User: The target is UniProt Q10081: MSNLEFVYKYFNSLDVKELYDIYLLRTNVFVVEQKCAYPEVDEIDLKCGHLMLRNANGKLVAYARLIPEQQQTVRIGRVVVDPDERKNGYGRKLMLQALETSKQEFSSSKTFVLSSQEYAQPLYRSVGFKKCSDAYLEDGIPHVEMRLEL

The starting antibody Fv, numbered sequentially along its heavy (HC) and light (LC) chains, is: VH: QVQLVQSGAEVKKPGSSVKVSCKASGYTFTDYYMHWVRQAPGQGLEWIGEIDPYDSYTDYNQKFKGRATITADKSTSTAYMELSSLRSEDTAVYYCAREWEDTYMVPFDYWGQGTLVTVSS VL: QIQLTQSPSSLSASVGDRVTITCSASQSISYMYWYQQKPGKAPKAWIYGASSLESGVPSRFSGSGSGTDYTLTISSLQPEDFATYYCQQYSSYPLTFGGGTKVEIK

In silico complex, binder last:
Amino acid sequence: MSNLEFVYKYFNSLDVKELYDIYLLRTNVFVVEQKCAYPEVDEIDLKCGHLMLRNANGKLVAYARLIPEQQQTVRIGRVVVDPDERKNGYGRKLMLQALETSKQEFSSSKTFVLSSQEYAQPLYRSVGFKKCSDAYLEDGIPHVEMRLEL
Amino acid sequence: QVQLVQSGAEVKKPGSSVKVSCKASGYTFTDYYMHWVRQAPGQGLEWIGEIDPYDSYTDYNQKFKGRATITADKSTSTAYMELSSLRSEDTAVYYCAREWEDTYMVPFDYWGQGTLVTVSS
Amino acid sequence: QIQLTQSPSSLSASVGDRVTITCSASQSISYMYWYQQKPGKAPKAWIYGASSLESGVPSRFSGSGSGTDYTLTISSLQPEDFATYYCQQYSSYPLTFGGGTKVEIK
Repeated sequence: MSNLEFVYKYFNSLDVKELYDIYLLRTNVFVVEQKCAYPEVDEIDLKCGHLMLRNANGKLVAYARLIPEQQQTVRIGRVVVDPDERKNGYGRKLMLQALETSKQEFSSSKTFVLSSQEYAQPLYRSVGFKKCSDAYLEDGIPHVEMRLEL
Repeated sequence: QVQLVQSGAEVKKPGSSVKVSCKASGYTFTDYYMHWVRQAPGQGLEWIGEIDPYDSYTDYNQKFKGRATITADKSTSTAYMELSSLRSEDTAVYYCAREWEDTYMVPFDYWGQGTLVTVSS
Repeated sequence: QIQLTQSPSSLSASVGDRVTITCSASQSISYMYWYQQKPGKAPKAWIYGASSLESGVPSRFSGSGSGTDYTLTISSLQPEDFATYYCQQYSSYPLTFGGGTKVEIK
């Protein structure tokens, strides 16, 4: 049995250990595991919300960032689950919480968007996102835009 | 328990069409994409296309565009794949396969038993 | 579209042998998936996310690789491991599979 805790903080409220945990998880998956040779840390991190899922031992097991955009839109990015914690449904739990947190923190939000690698579409479909573009390259890797309207 | 049961084997003449069915049970049919994959005798696996049974959105391997039609009937929880203008090289076992929702799971977690389609003159 | 090239196309080995199957993609992909197929049966999910074993898969199986080059390894081949193994990518449409590697036990 796992006791799970969601923690949401805007960048300026993160402590150094939280920031370390976030970047460790993101770089281990996106850079090391996936071999995506692009700048993982970017300036968007300074201007967005950071959603963390921790288990009972305090381990960061899943993460996403929430980016408010124009036209009542929130972009969800950097969706990641710790490799040793996969197949526990944490991806879906994270996405459901991201939608709920976005409604609370960005009260006018009506549209949710994300840029998905093709293999990740099933997760986003499971919470109501639909593909809304043809494939395009993002840092040389095929992606599609996906959208959820309230 | 998730189960995908396909229609029986068929023998067809060149130039005709075949429609293979895949009846789903044990889960909510409209929550998961269904894929069609074929395997010619002694050959590997080839992706034909996909359908979202919720709204009937489809996407096809360009190789089959214009000949393959994938549909779904929500009321019977059944997906269909129709292939027209059959040729001898369309002889294969045709599988339906369910797409899993977790980004780190194998995309096709359950498969139908396969339907052998033989095209001969 | 992404081509997956499996090697070898077939192999024959003795019980206890270490077996390695390779899958090379024509461009970099994020994850490789592996299926086991026994004669007359549908494929079964075997390895996901390049290296994670599906439930019920014996620990003698392992997957590794990144970018374009991936492997499936059987550390000590058993009689029940005879099958054809396929790699698959979901990084770009159309979804594609490798040509398969048939493993036969001597």

Expert: Every structure here, like every gain, loss or neutral effect, is a computational estimate rather than a measurement.

User: What does HC Y104->M + LC Y31->K do?

Expert: It gives a large predicted loss. In the parent sequence, HC Y104 rests against target V81 and R86, while LC Y31 hydrogen-bonds to target E33 and Q34. The variant cannot be placed reliably, so its contacts are unknown, but at least one tyrosine probably matters.

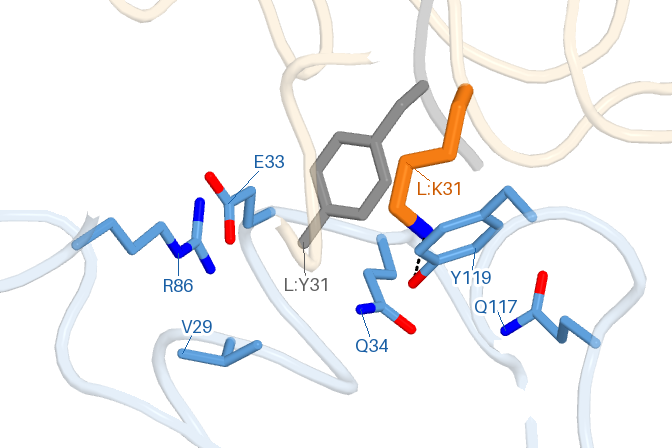
LC Y31->K near target E33, Q34 and Y119, with the old side chain gray, the new one orange and target residues blue. Dashes in these pictures mark polar contacts in a single prediction; a bond that most other predictions lack is treated as absent in the text.

User: And HC Y54->S + HC T103->E?

Expert: This is expected to enhance affinity and becomes the parent sequence. HC S54 hydrogen-bonds to target K130, which the tyrosine only grazes. HC E103 keeps the threonine's contacts with target Y119, A120 and L123, and HC Y104 gains a hydrogen bond to the target V81 backbone. Either new bond may help.

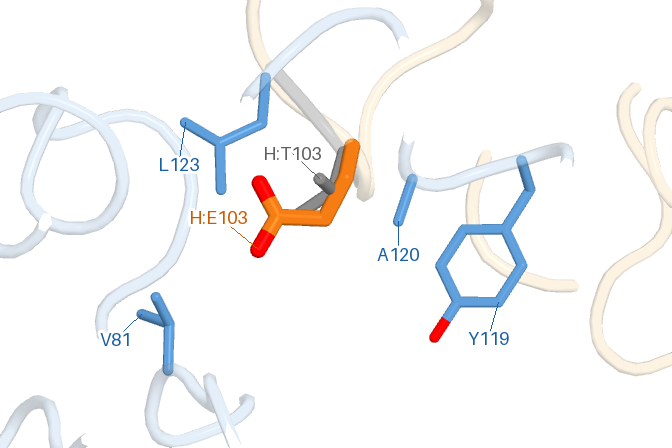
HC T103->E beside target V81, Y119, A120 and L123.

User: What about HC E50->A + HC D102->E + HC E103->P?

Expert: The variant is predicted to bind far more weakly. HC A50 gives up a salt bridge to target R125, HC P103 loses target A120, and HC E102 only brushes target K87 and G89. The HC Y104 bond to target V81 also disappears, perhaps because proline constrains the loop.

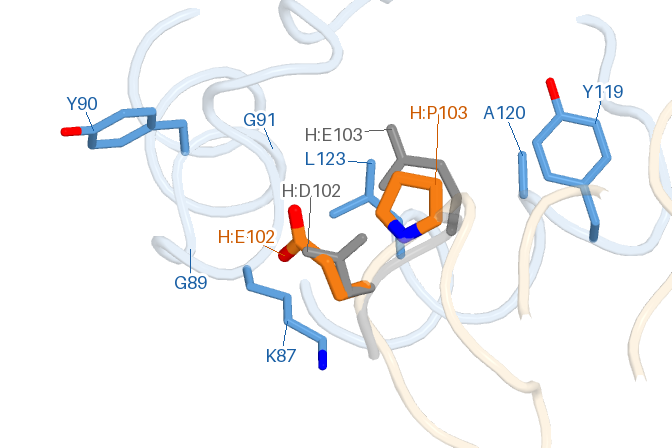
HC E103->P + HC D102->E near target K87, G89, Y119 and L123.

User: How does HC D102->E + HC E103->L + HC Y104->W fare?

Expert: It is a predicted loss. HC E102 gains a hydrogen bond to the target G89 backbone, and HC L103 keeps the same neighbors. However, HC W104 lacks tyrosine's hydroxyl and loses the bond to target V81, while HC D55 loses its salt bridge to target K130.

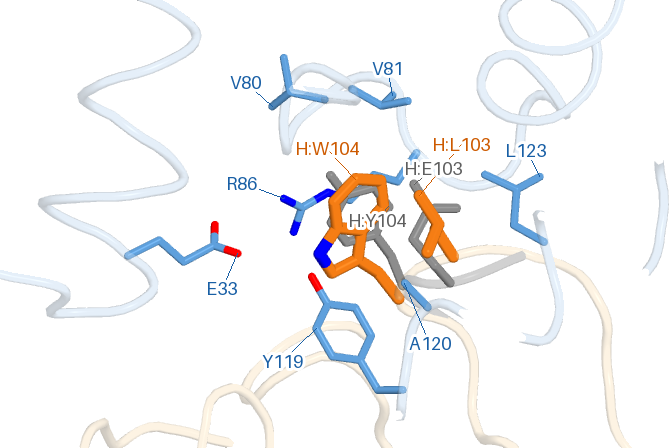
HC Y104->W + HC E103->L among target V80, V81, R86 and L123.

User: And HC M105->D?

Expert: A slight predicted gain makes this the parent sequence. Methionine simply lies against target K87. Aspartate keeps that contact and adds a salt bridge, so charge pairing is the likely benefit.

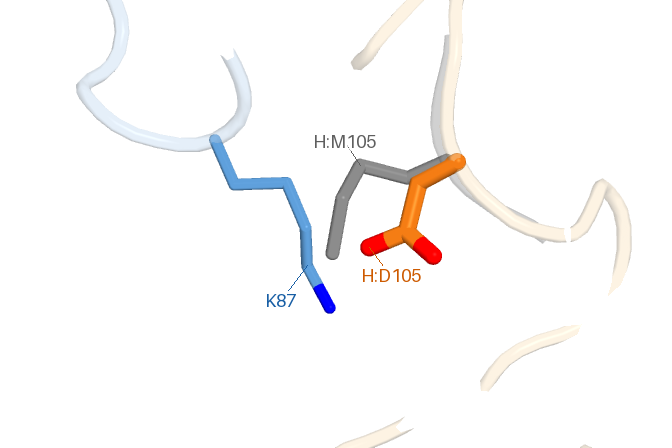
HC M105->D beside target K87.

User: What happens with HC Y33->W + HC E101->Y?

Expert: Predicted affinity is about the same, so the parent sequence stays. HC W33 retains the contact with target R125, and HC Y101 adds one with target R92. Losing salt bridges to target K130 and K131, and the bond to target V81, may offset that.

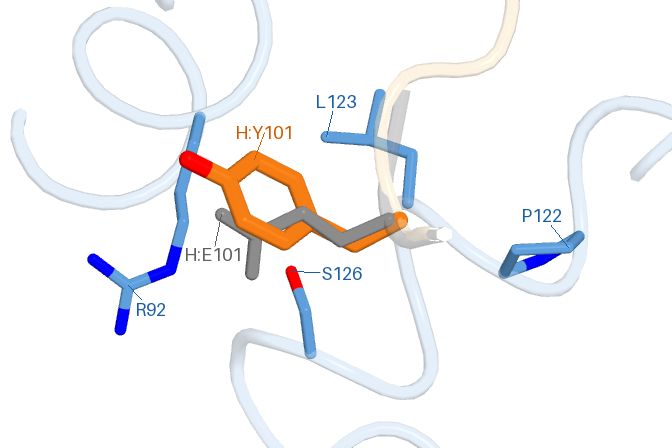
HC E101->Y near target R92, P122, L123 and S126.

User: What about HC E103->Y + HC Y104->W?

Expert: The pair is expected to reduce affinity sharply. The original residues cover target V81, R86, Y119, A120 and L123, but the variant has no dependable modelled placement. Two enlarged neighbors may crowd this patch.

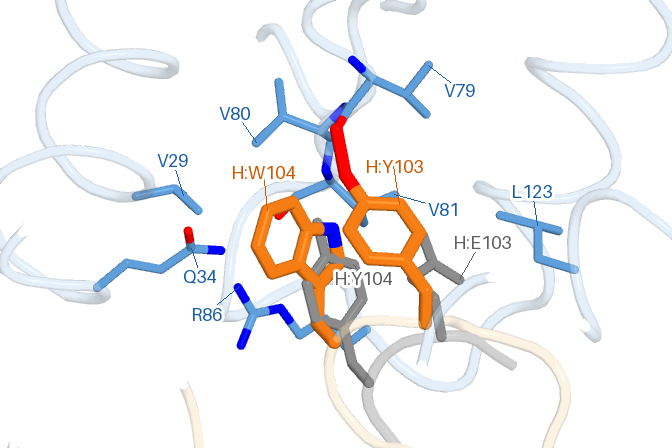
HC Y104->W + HC E103->Y near target V79, V81, R86 and L123.

User: And HC E103->L + HC D105->M?

Expert: Weaker binding is predicted. Restoring HC M105 removes the salt bridge to target K87, which probably explains part of the loss. HC L103 also lacks the glutamate's contact with target Y119, and HC E101 loses its backbone hydrogen bond with target L123.

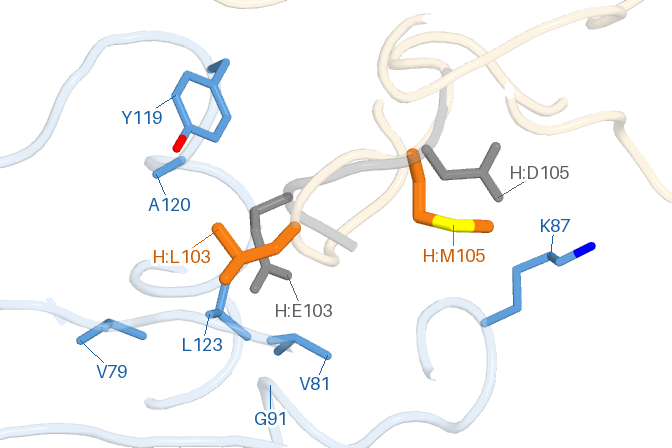
HC E103->L + HC D105->M beside target K87, Y119, A120 and L123.

User: How about HC D31->S + HC Y33->W + HC E101->Y?

Expert: The predicted loss is large. HC W33 spreads onto target Q121 and P122, while HC Y101 lacks the glutamate's hold on target L123 and S126. HC salt bridges rearrange around target R125, and links to target K130 and K131 break. HC position 31 makes no stable contact either way, so its role is unexplained.

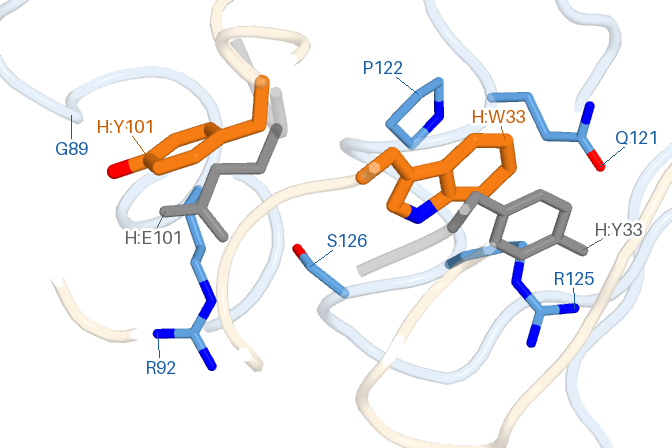
HC E101->Y + HC Y33->W near target R92, Q121, P122 and R125.

User: What does HC Y33->W + HC W100->G + LC S30->T + LC S91->T do?

Expert: This variant is predicted to bind more tightly and becomes the parent sequence. All four positions keep their partners: HC W33 still meets target R125, for example, and LC T30 still hydrogen-bonds to target Q117. Elsewhere, HC D102 reaches target K87 and HC E101 loses its backbone bond to target L123. These contacts do not clearly explain the gain.

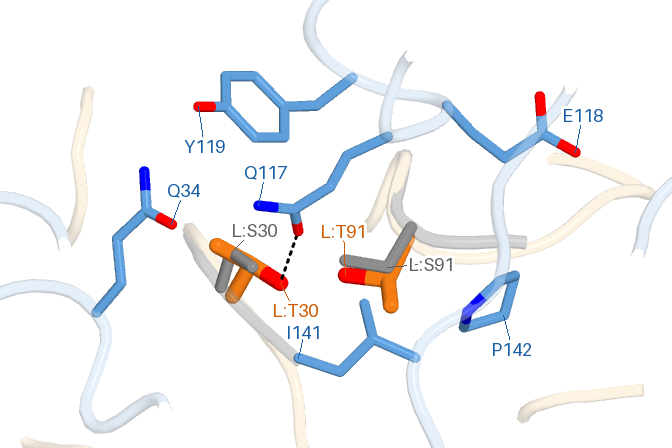
LC S30->T + LC S91->T near target Q34, Q117, E118 and P142.

User: And HC E101->Y + HC E103->F?

Expert: That is expected to reduce affinity. HC Y101 adds contact with target P122 and HC F103 with target Y119, but the HC E101 salt bridge to target R92 goes. So do those from HC E50 to target R125 and HC D59 to target K131, possibly outweighing the added packing.

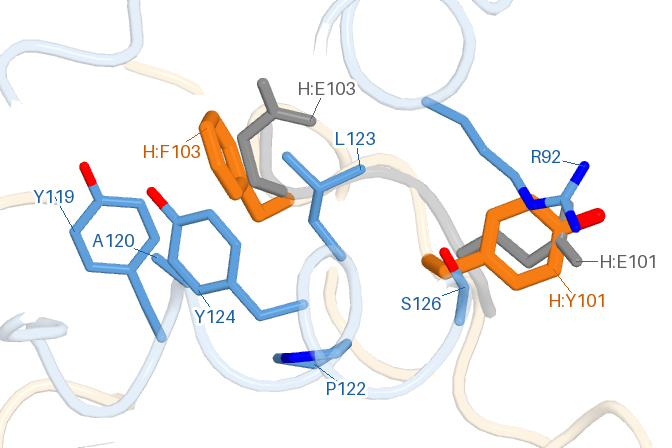
HC E103->F + HC E101->Y among target R92, Y119, P122 and L123.

User: What about HC E101->Y alone?

Expert: The predicted effect is neutral, and the parent sequence stays. Ring contacts with target R92 and P122, plus a backbone bond to target L123, seem to compensate for the lost salt bridge. This implicates HC F103, at least alongside HC Y101, in the preceding loss.

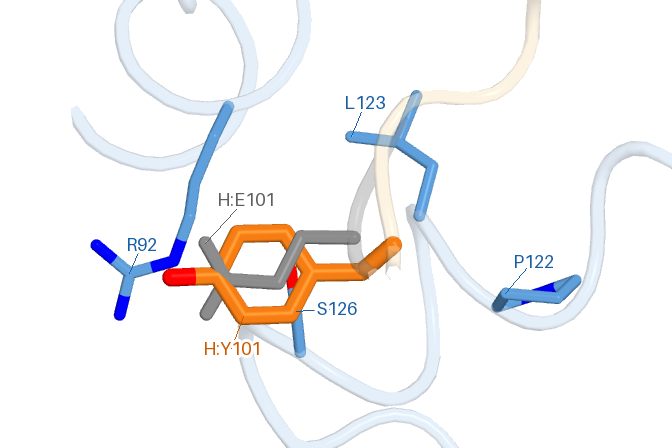
HC E101->Y beside target R92, P122, L123 and S126.

User: And HC E103->W?

Expert: It brings a predicted loss. Tryptophan reaches beyond target A120 and L123 to V81, G91 and Y119, but HC E101 loses contact with target S126. The bulky ring may displace the loop, so touching more residues need not help.

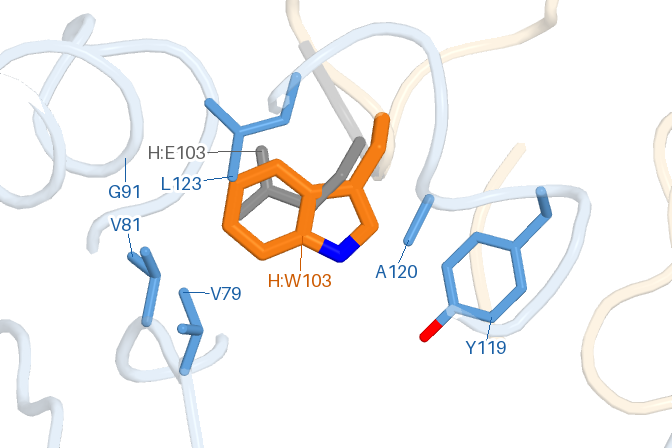
HC E103->W among target V81, G91, Y119, A120 and L123.

User: How does HC D102->E + HC E103->F + LC S28->Y fare?

Expert: It is predicted to bind slightly more tightly and becomes the parent sequence. The longer HC E102 hydrogen-bonds to the target backbone at K87 and G89. HC F103 extends onto nonpolar target V79, V81 and G91. Where LC S28 has no lasting contact, LC Y28 bonds to the target Q34 backbone and touches target I141. No single mutation can be credited.

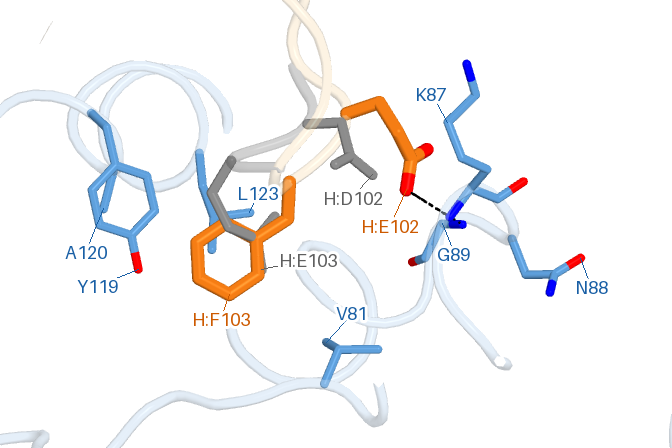
HC E103->F + HC D102->E near target V81, K87, G89 and L123.

User: What happens with HC E99->M + HC D105->Y?

Expert: Much weaker binding is predicted. Removing these acids breaks their salt bridges to target R125 and K87. HC M99 has no stable partner, HC Y105 moves to target R86 and Y119, and the antibody shifts, suggesting that the charges help position it.

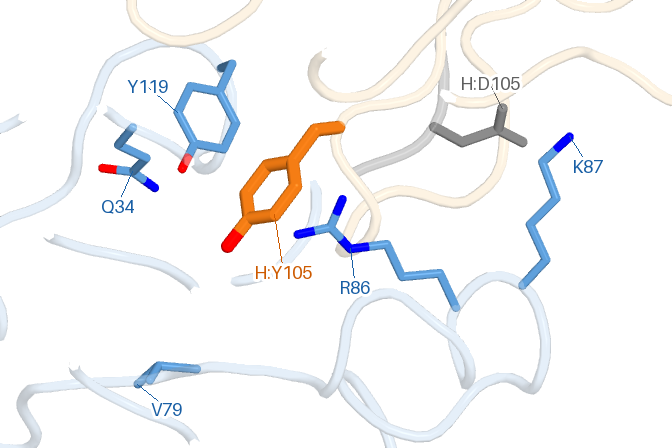
HC D105->Y near target R86, K87 and Y119.

User: And HC D31->S + HC E101->Y?

Expert: This is a slight predicted gain and is carried forward. HC Y101 trades the salt bridge to target R92 for packing against R92 and P122, and LC T30 settles against target Q117. HC position 31 still has no stable contact, so why this pair helps is unclear.

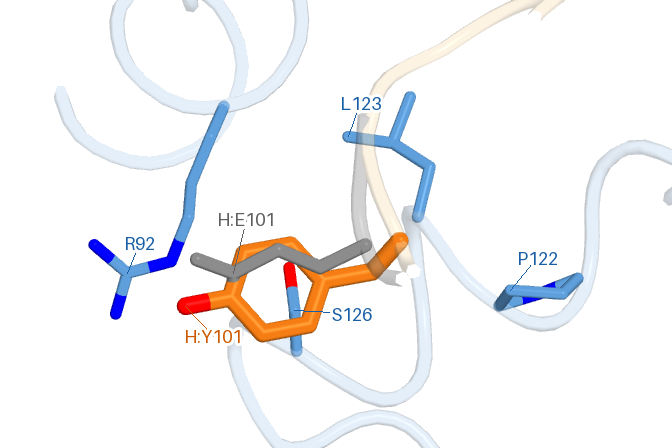
HC E101->Y with target R92, P122, L123 and S126.

User: Which design is best overall?

Expert: That latest variant, with a large predicted gain over the start and a confidently modelled interface: VH: QVQLVQSGAEVKKPGSSVKVSCKASGYTFTSYWMHWVRQAPGQGLEWIGEIDPSDSYTDYNQKFKGRATITADKSTSTAYMELSSLRSEDTAVYYCAREGYEFYDVPFDYWGQGTLVTVSS VL: QIQLTQSPSSLSASVGDRVTITCSASQYITYMYWYQQKPGKAPKAWIYGASSLESGVPSRFSGSGSGTDYTLTISSLQPEDFATYYCQQYTSYPLTFGGGTKVEIK

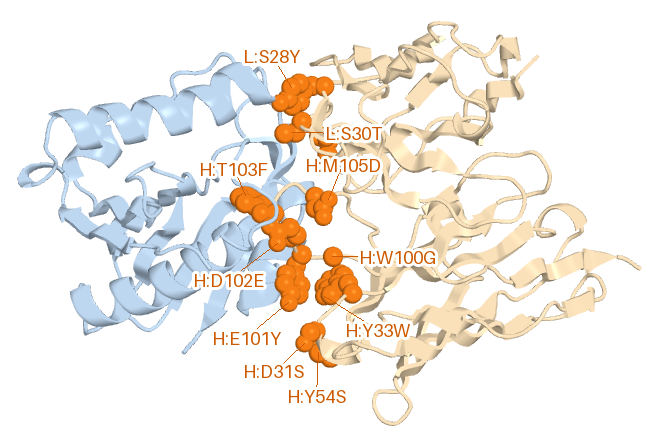
The whole final complex, with the target pale blue, the binder pale orange and side chains that differ from the start as orange spheres.

User: What does this target want from a binder?

Expert: The predictions favor acids facing its basic residues: HC E99 at target R125, HC D105 and LC E54 at target K87, and HC D55 at target K130. HC E102 adds bonds to the target backbone.

They also favor tyrosines that both pack and hydrogen-bond: HC Y104 at target V81, LC Y31 and LC Y28 around target Q34, and LC Y90 at target Y119. HC W33, HC Y101 and HC F103 supply further aromatic packing, but accompany gains only in certain combinations.

The predictions argue against tryptophan at HC position 103, and against combinations that put proline, leucine or tyrosine there, replace HC Y104 or LC Y31, or strip the acids facing target R125 and K87.